Fitting a nanobody to quinol monooxygenase YgiN

A protein surface that mixes oily and charged side chains poses a chemical problem: a binder has to cover the nonpolar groups without stranding the polar ones away from water. The target here, quinol monooxygenase YgiN from Pseudomonadota, presents such a mixture across helices, strands and a loop. Every structure and binding outcome below is computed, and none is measured in the laboratory.

Target sequence: MKHFMIRYRFANGTTEAWHGEIARFIAALDNDPELKGRIVYRCLKVRDDASYFHLASAADDQAVKTLQQRDFFKHYTERTRQVAEGGDVAVTPIDWIAETAAA

Starting nanobody: EVQLVESGGGLVKPGGSLRLSCAASGRTISNYAMAWFRQAPGKEREFVSAISWDGDTDYADSVKGRFTISRDNAKNSLYLQMNSLRAEDTAVYYCAAGQYGYQSDDETLYDYWGQGTLVTVSS

Residues are numbered sequentially along each chain, not by an antibody scheme. All mutations lie in the nanobody's binding loops, CDR1, CDR2 and CDR3. Each mutant is made from and compared with the working design, the best so far. At first that is the starting nanobody, which has no reliable predicted position on the target.

What does D54->S/Q99->I/D106->Y do? Result: Predicted affinity is lower. CDR2 and CDR3 each lose an acid, and CDR3 gains nonpolar bulk. Neither design has a dependable pose, so contacts cannot explain the loss.

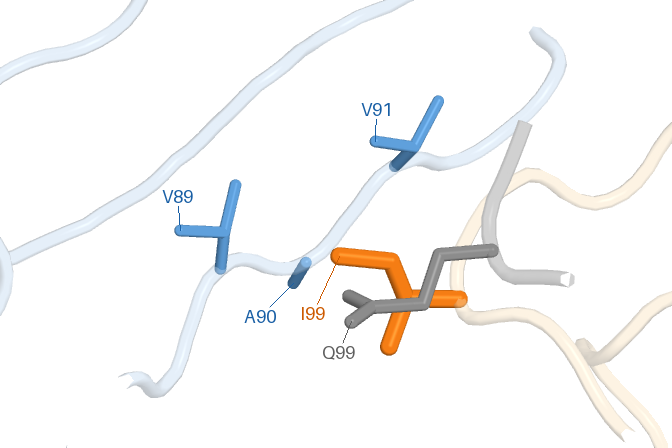
Q99->I is shown with target V89, A90 and V91, the old side chain in gray, the new one in orange and the target in blue. The close-ups each come from a single predicted structure, whose polar contacts are dashed; the text follows the consensus of the predictions, so the two can differ.

How does N31->I/Q99->M/L109->I fare? Result: It comes out behind in the prediction. Amides in CDR1 and CDR3 turn hydrophobic and a leucine changes its branching, but the nanobody's placement stays uncertain.

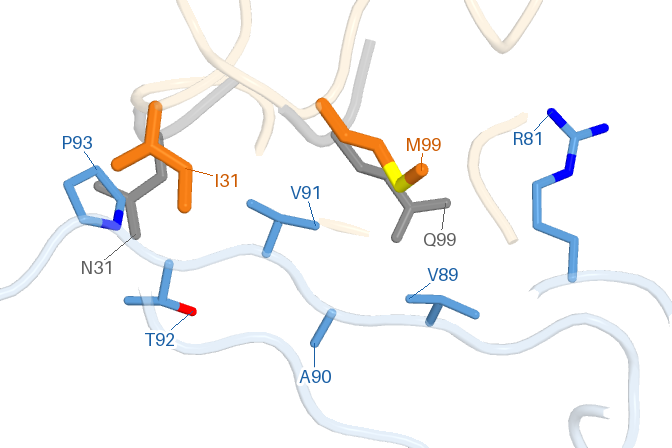
Q99->M and N31->I appear with target R81 and V89 through P93.

What follows from W53->D/Q99->N/T108->S? Result: This is a predicted loss. CDR2 trades a large ring for an acid while two polar CDR3 side chains shrink, and no clear interface emerges.

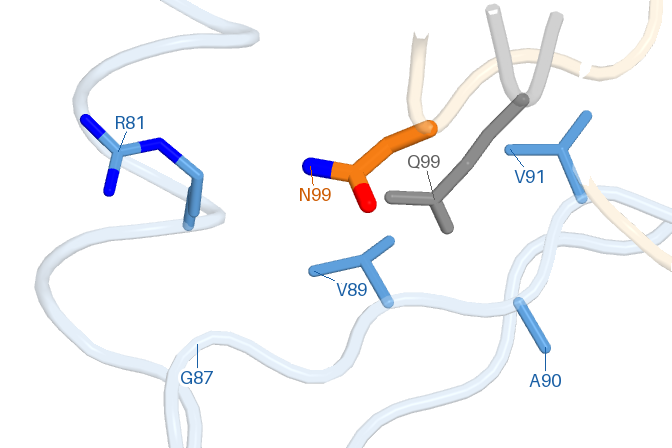
Q99->N is drawn with target R81, G87 and V89 through V91.

What does S104->F do alone? Result: The mutant is predicted to bind worse. An aromatic ring replaces a small hydroxyl side chain in CDR3 without settling the pose.

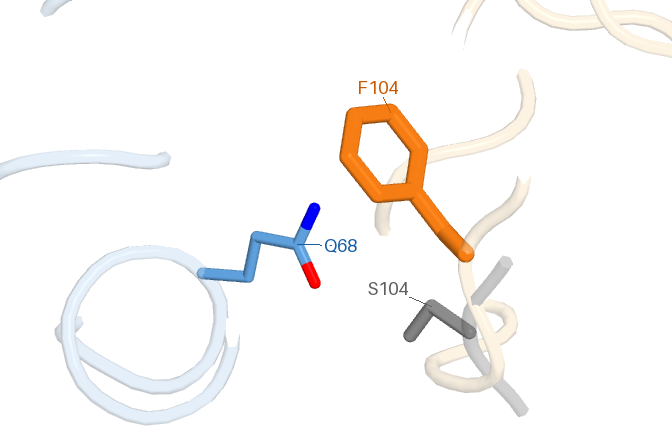
S104->F is shown with target Q68.

How does W53->L/Q99->D compare? Result: Its predicted affinity is lower. CDR2 keeps a smaller hydrophobic group and CDR3 gains a negative charge, with no trustworthy contacts to interpret.

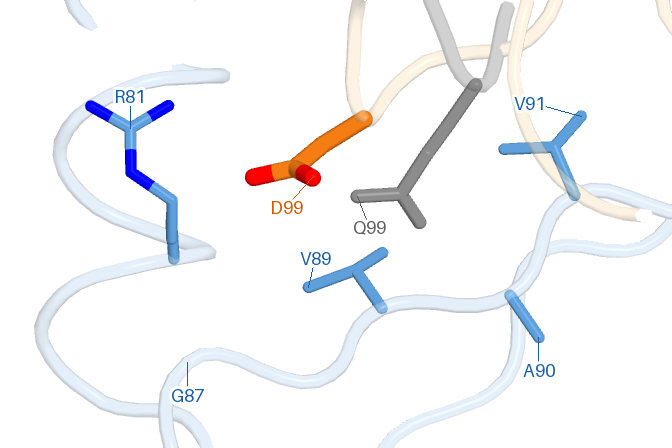
Q99->D appears with target R81, G87 and V89 through V91.

What about D56->Q/Y102->M/D111->E? Result: The prediction puts it behind. A CDR2 acid is neutralized, while CDR3 swaps a ring for a flexible chain and lengthens an acid. Placement remains unresolved.

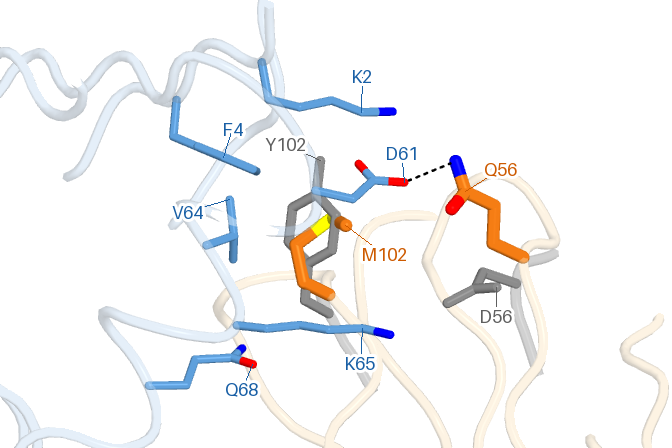
Y102->M and D56->Q are drawn with target F4, D61, V64 and K65.

What happens with Y100->H/S104->L/L109->Q? Result: It is predicted to bind worse. CDR3 becomes more polar at 100 and 109 and oilier at 104, still without a credible pose.

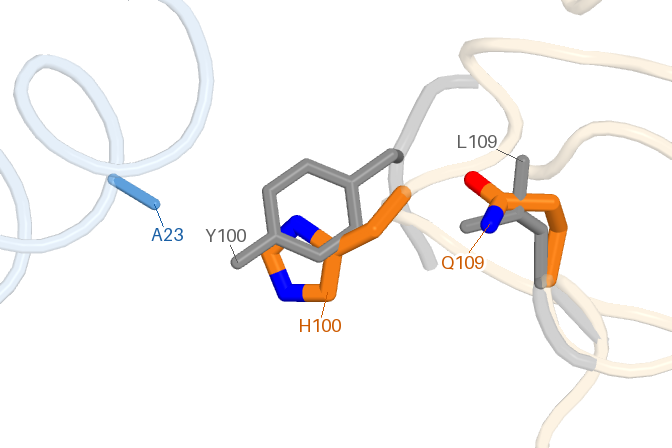
Y100->H and L109->Q appear with target A23, the old binder overlaid on the new pose.

What is the effect of Y102->G? Result: Predicted affinity is lower. Removing this CDR3 ring may cost useful surface or loosen the loop, though no reliable structure confirms either idea.

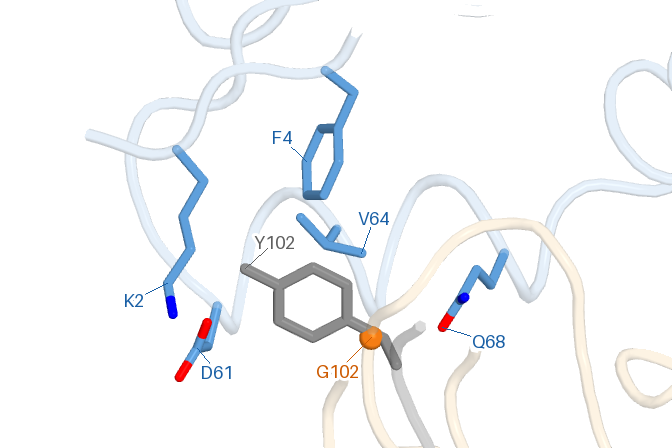
Y102->G is shown with target K2, F4, D61, V64 and Q68.

How does Y102->K/D106->Y fare? Result: It gives a predicted loss. CDR3 becomes more positive and carries a tyrosine in a new place, but where it meets the target is unclear.

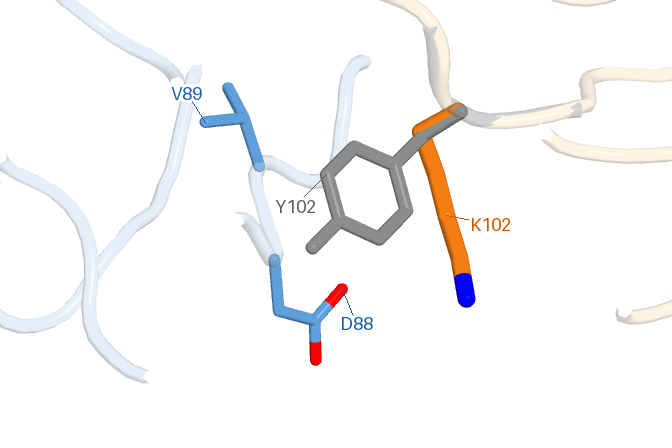
Y102->K appears in an overlay with target D88 and V89.

What comes of D54->Y/Y102->F/D111->N? Result: The mutant falls behind in the prediction. It sheds two acids, adds a CDR2 ring and loses the hydroxyl at 102, without finding a definite orientation.

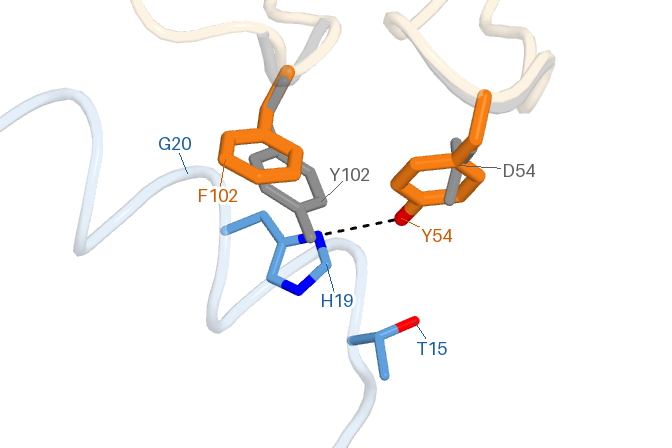
Y102->F and D54->Y appear in an overlay with target T15, H19 and G20.

What does D56->K/L109->H do? Result: Binding is predicted to be worse. A CDR2 charge reverses and a CDR3 leucine becomes a polar ring. The pose is too doubtful to supply a reason.

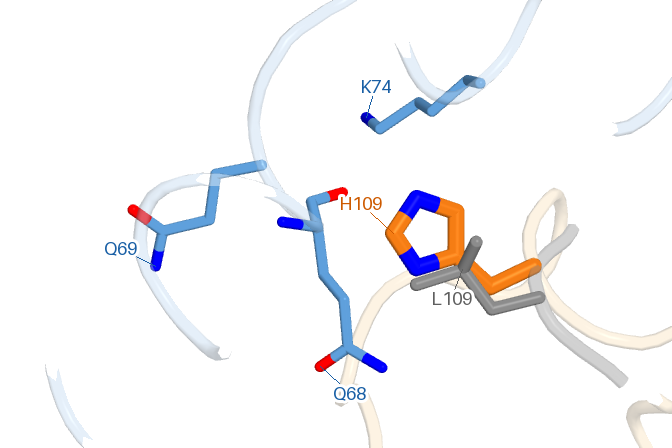
L109->H is drawn with target Q68, Q69 and K74.

How does D56->K/Y100->F/S104->R compare? Result: Predicted affinity is lower. Adding positive charge and removing the hydroxyl at 100 leaves the interface undefined. The starting nanobody remains the working design.

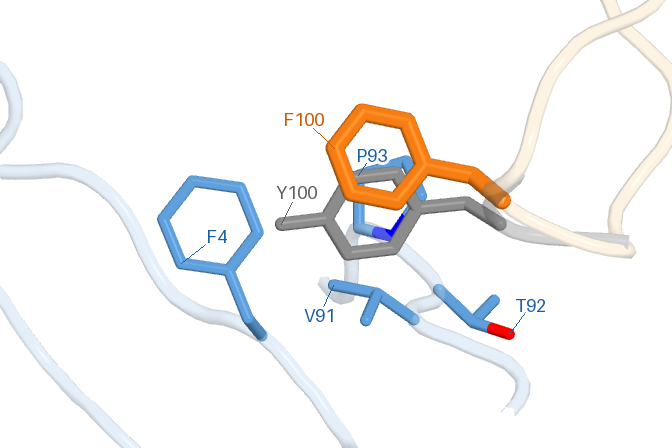
Y100->F appears in an overlay with target F4 and V91 through P93.

What is the effect of Y100->W? Result: Predicted affinity is far higher, and this mutant becomes the working design. The nanobody now takes a definite pose, with W100 of CDR3 against target F4, I6, F73 and V91. Tryptophan's double ring is broader than tyrosine's and probably fills this hydrophobic patch between helix and strands more fully. As the only mutation, it earns the credit.

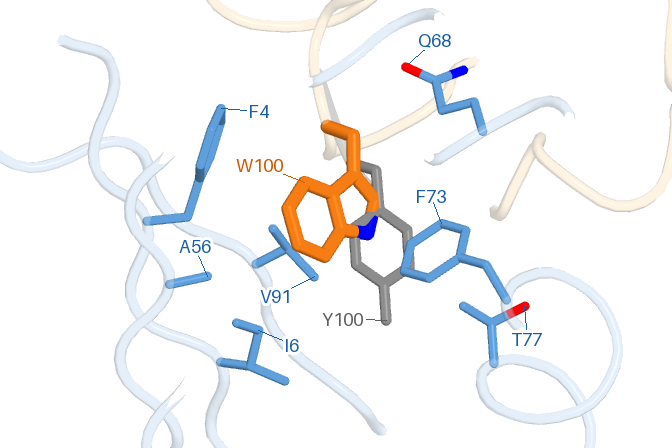
Y100->W is shown with target F4, I6, Q68, F73 and V91.

What happens with N31->R/Q99->Y/D111->H? Result: The mutant comes out ahead in the prediction, and all three mutations are carried forward. In CDR1, R31 rests on target P93 as the asparagine did. Binder Q99 had hydrogen bonds to the backbone of target V89 and V91. Y99 bonds instead to the backbone of target T77 and lies against T77, V89 and V91, a role suited to a ring tipped with a hydroxyl. Binder H111 gives up the aspartate's salt bridge to target R81, but touches R81 and T77 and hydrogen bonds to the latter.

The pose also shifts. Binder W53 reaches target P93, while W100 leaves target I6, meets L67 and hydrogen bonds to Q68. Binder D54 escapes a like charge at target D61, and binder D56 loses a salt bridge to target K65. The gain may reflect this whole rearrangement and cannot be assigned to one mutation.

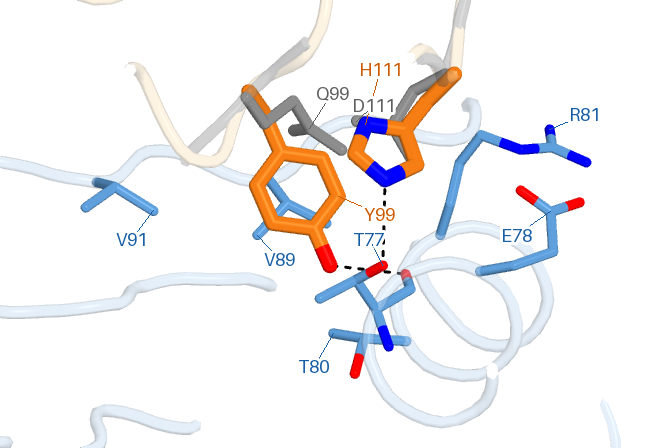
Q99->Y and D111->H appear in an overlay with target T77, R81, V89 and V91.

What follows from R27->K/W100->E/T108->S? Result: This is a large predicted loss, so the working design stands. No reliable pose survives. Previously, binder R27 touched target D88, T108 grazed target K74 and T77, and W100 occupied the hydrophobic patch. Glutamate at 100 is the likeliest cause, since it offers a charge to nonpolar neighbors, but it is not tested alone.

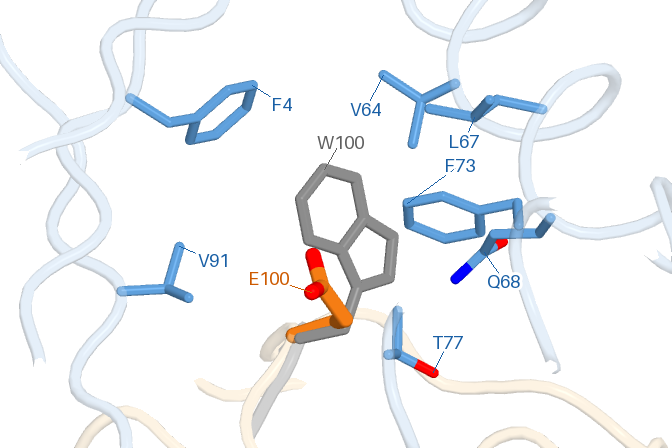
W100->E is drawn with target F4, L67, Q68, F73 and V91.

How does G101->L/T108->S fare? Result: It is predicted to bind better and becomes the working design. Glycine made no lasting contact, whereas L101 fits against target F4, V91 and P93, extending the nonpolar contact beside W100. Binder S108 settles against target K74, which threonine only brushed, and W100 loses touch with target L67. The added leucine surface plausibly explains the gain, although the two mutations are not separated.

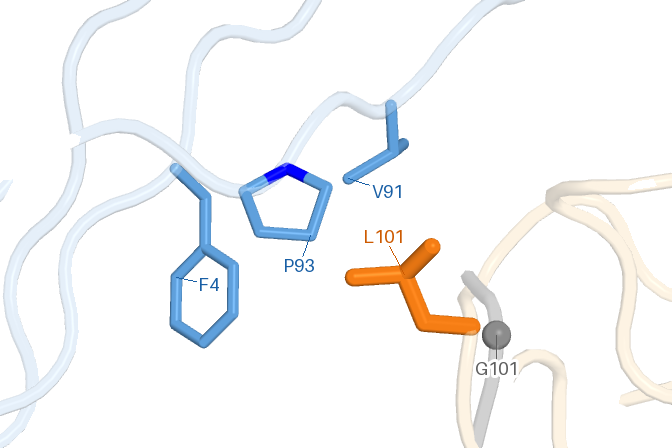
G101->L is shown with target F4, V91 and P93.

What does L101->I/D106->N/Y112->D do? Result: Predicted affinity is far lower, and the mutant is set aside. Its placement becomes uncertain. Isoleucine branches nearer the backbone and may fit less well where leucine met target F4, V91 and P93. Asparagine cannot keep the salt bridge from binder D106 to target K74. Aspartate at 112 replaces a tyrosine that lay against target R81 and hydrogen bonded to the backbone of target G87. Any of these could contribute.

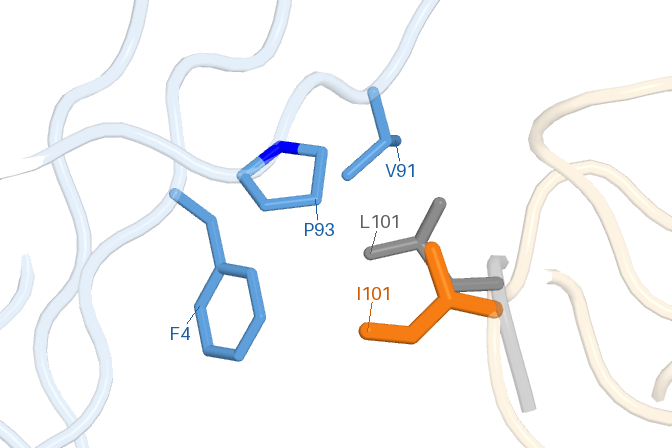
L101->I appears in an overlay with target F4, V91 and P93.

What comes of S30->R/Y32->F/G98->S? Result: This is a predicted gain, and all three join the working design. Positions 30 in CDR1 and 98 in CDR3 have no persistent target contact before or after, and F32 loses the tyrosine's faint touch on target V89. The contacts do not explain the gain, though an effect on loop shape is possible.

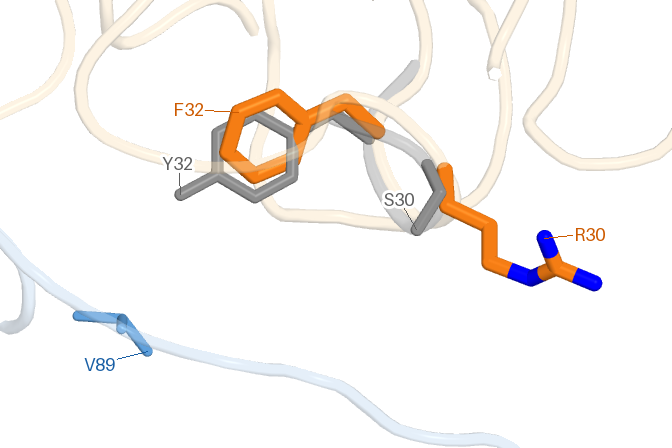
Y32->F and S30->R are drawn with target V89.

How does Y99->W/L101->E/S108->D compare? Result: It comes out far behind in the prediction and is not kept. The pose is no longer dependable. Tryptophan at 99 is bulkier and lacks the hydroxyl that probably bonded to the backbone of target T77. Glutamate puts a charge where leucine covered target F4, V91 and P93, which is likely costly. Aspartate at 108 might pair with target K74, the serine's neighbor, but no such benefit is evident in this combination.

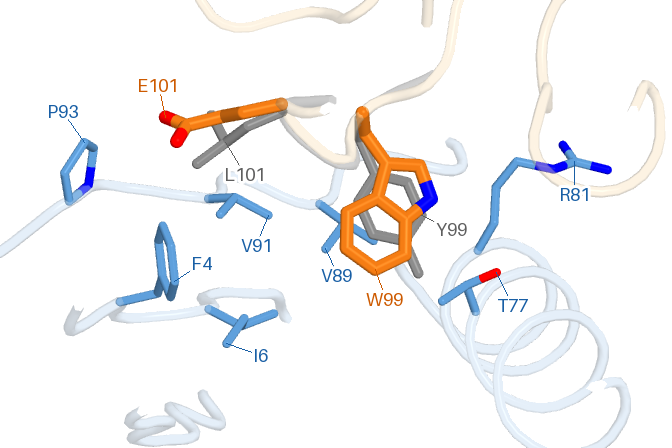
Y99->W and L101->E are shown with target F4, T77, V89, V91 and P93.

The best design overall carries S30->R/N31->R/Y32->F/G98->S/Q99->Y/Y100->W/G101->L/T108->S/D111->H. It is predicted to bind far better than the start, with a confidently modelled interface.

Final sequence: EVQLVESGGGLVKPGGSLRLSCAASGRTIRRFAMAWFRQAPGKEREFVSAISWDGDTDYADSVKGRFTISRDNAKNSLYLQMNSLRAEDTAVYYCAASYWLYQSDDESLYHYWGQGTLVTVSS

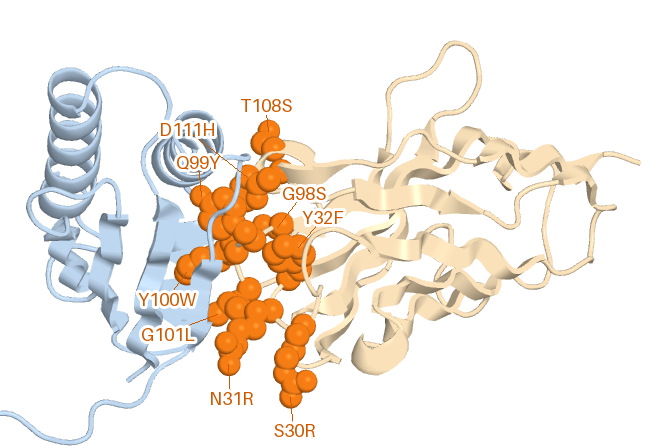
The final complex shows the target in pale blue and the binder in pale orange, with side chains that differ from the start as orange spheres.

The predictions favor a binder whose CDR3 covers the hydrophobic surface formed by target F4, F73, V91 and P93. Tryptophan at binder position 100 is the best supported choice, adding a hydrogen bond to target Q68 to its broad nonpolar contact. Around it, the favored design uses Y99 against target T77, V89 and V91, L101 against target F4, V91 and P93, Y102 against target F4 and V64, and L109 against target Q68 and F73.

At the edges, the predictions favor polar partners: an acid at 106 and a small serine at 108 for target K74, histidine at 111 for target T77 and R81, and tyrosine at 112 for target R81 and the G87 backbone. Binder R27, R31 and W53 add support at target D88, T92 and P93, respectively. These preferences are less certain, since they rest on modelled contacts and grouped mutations. With the same caution, the predictions argue against acids at 100 or 101, and against disturbing L101, D106 and Y112 together. They favor hydrophobic bulk where it fits the target's nonpolar patch, rather than simply anywhere in the loops.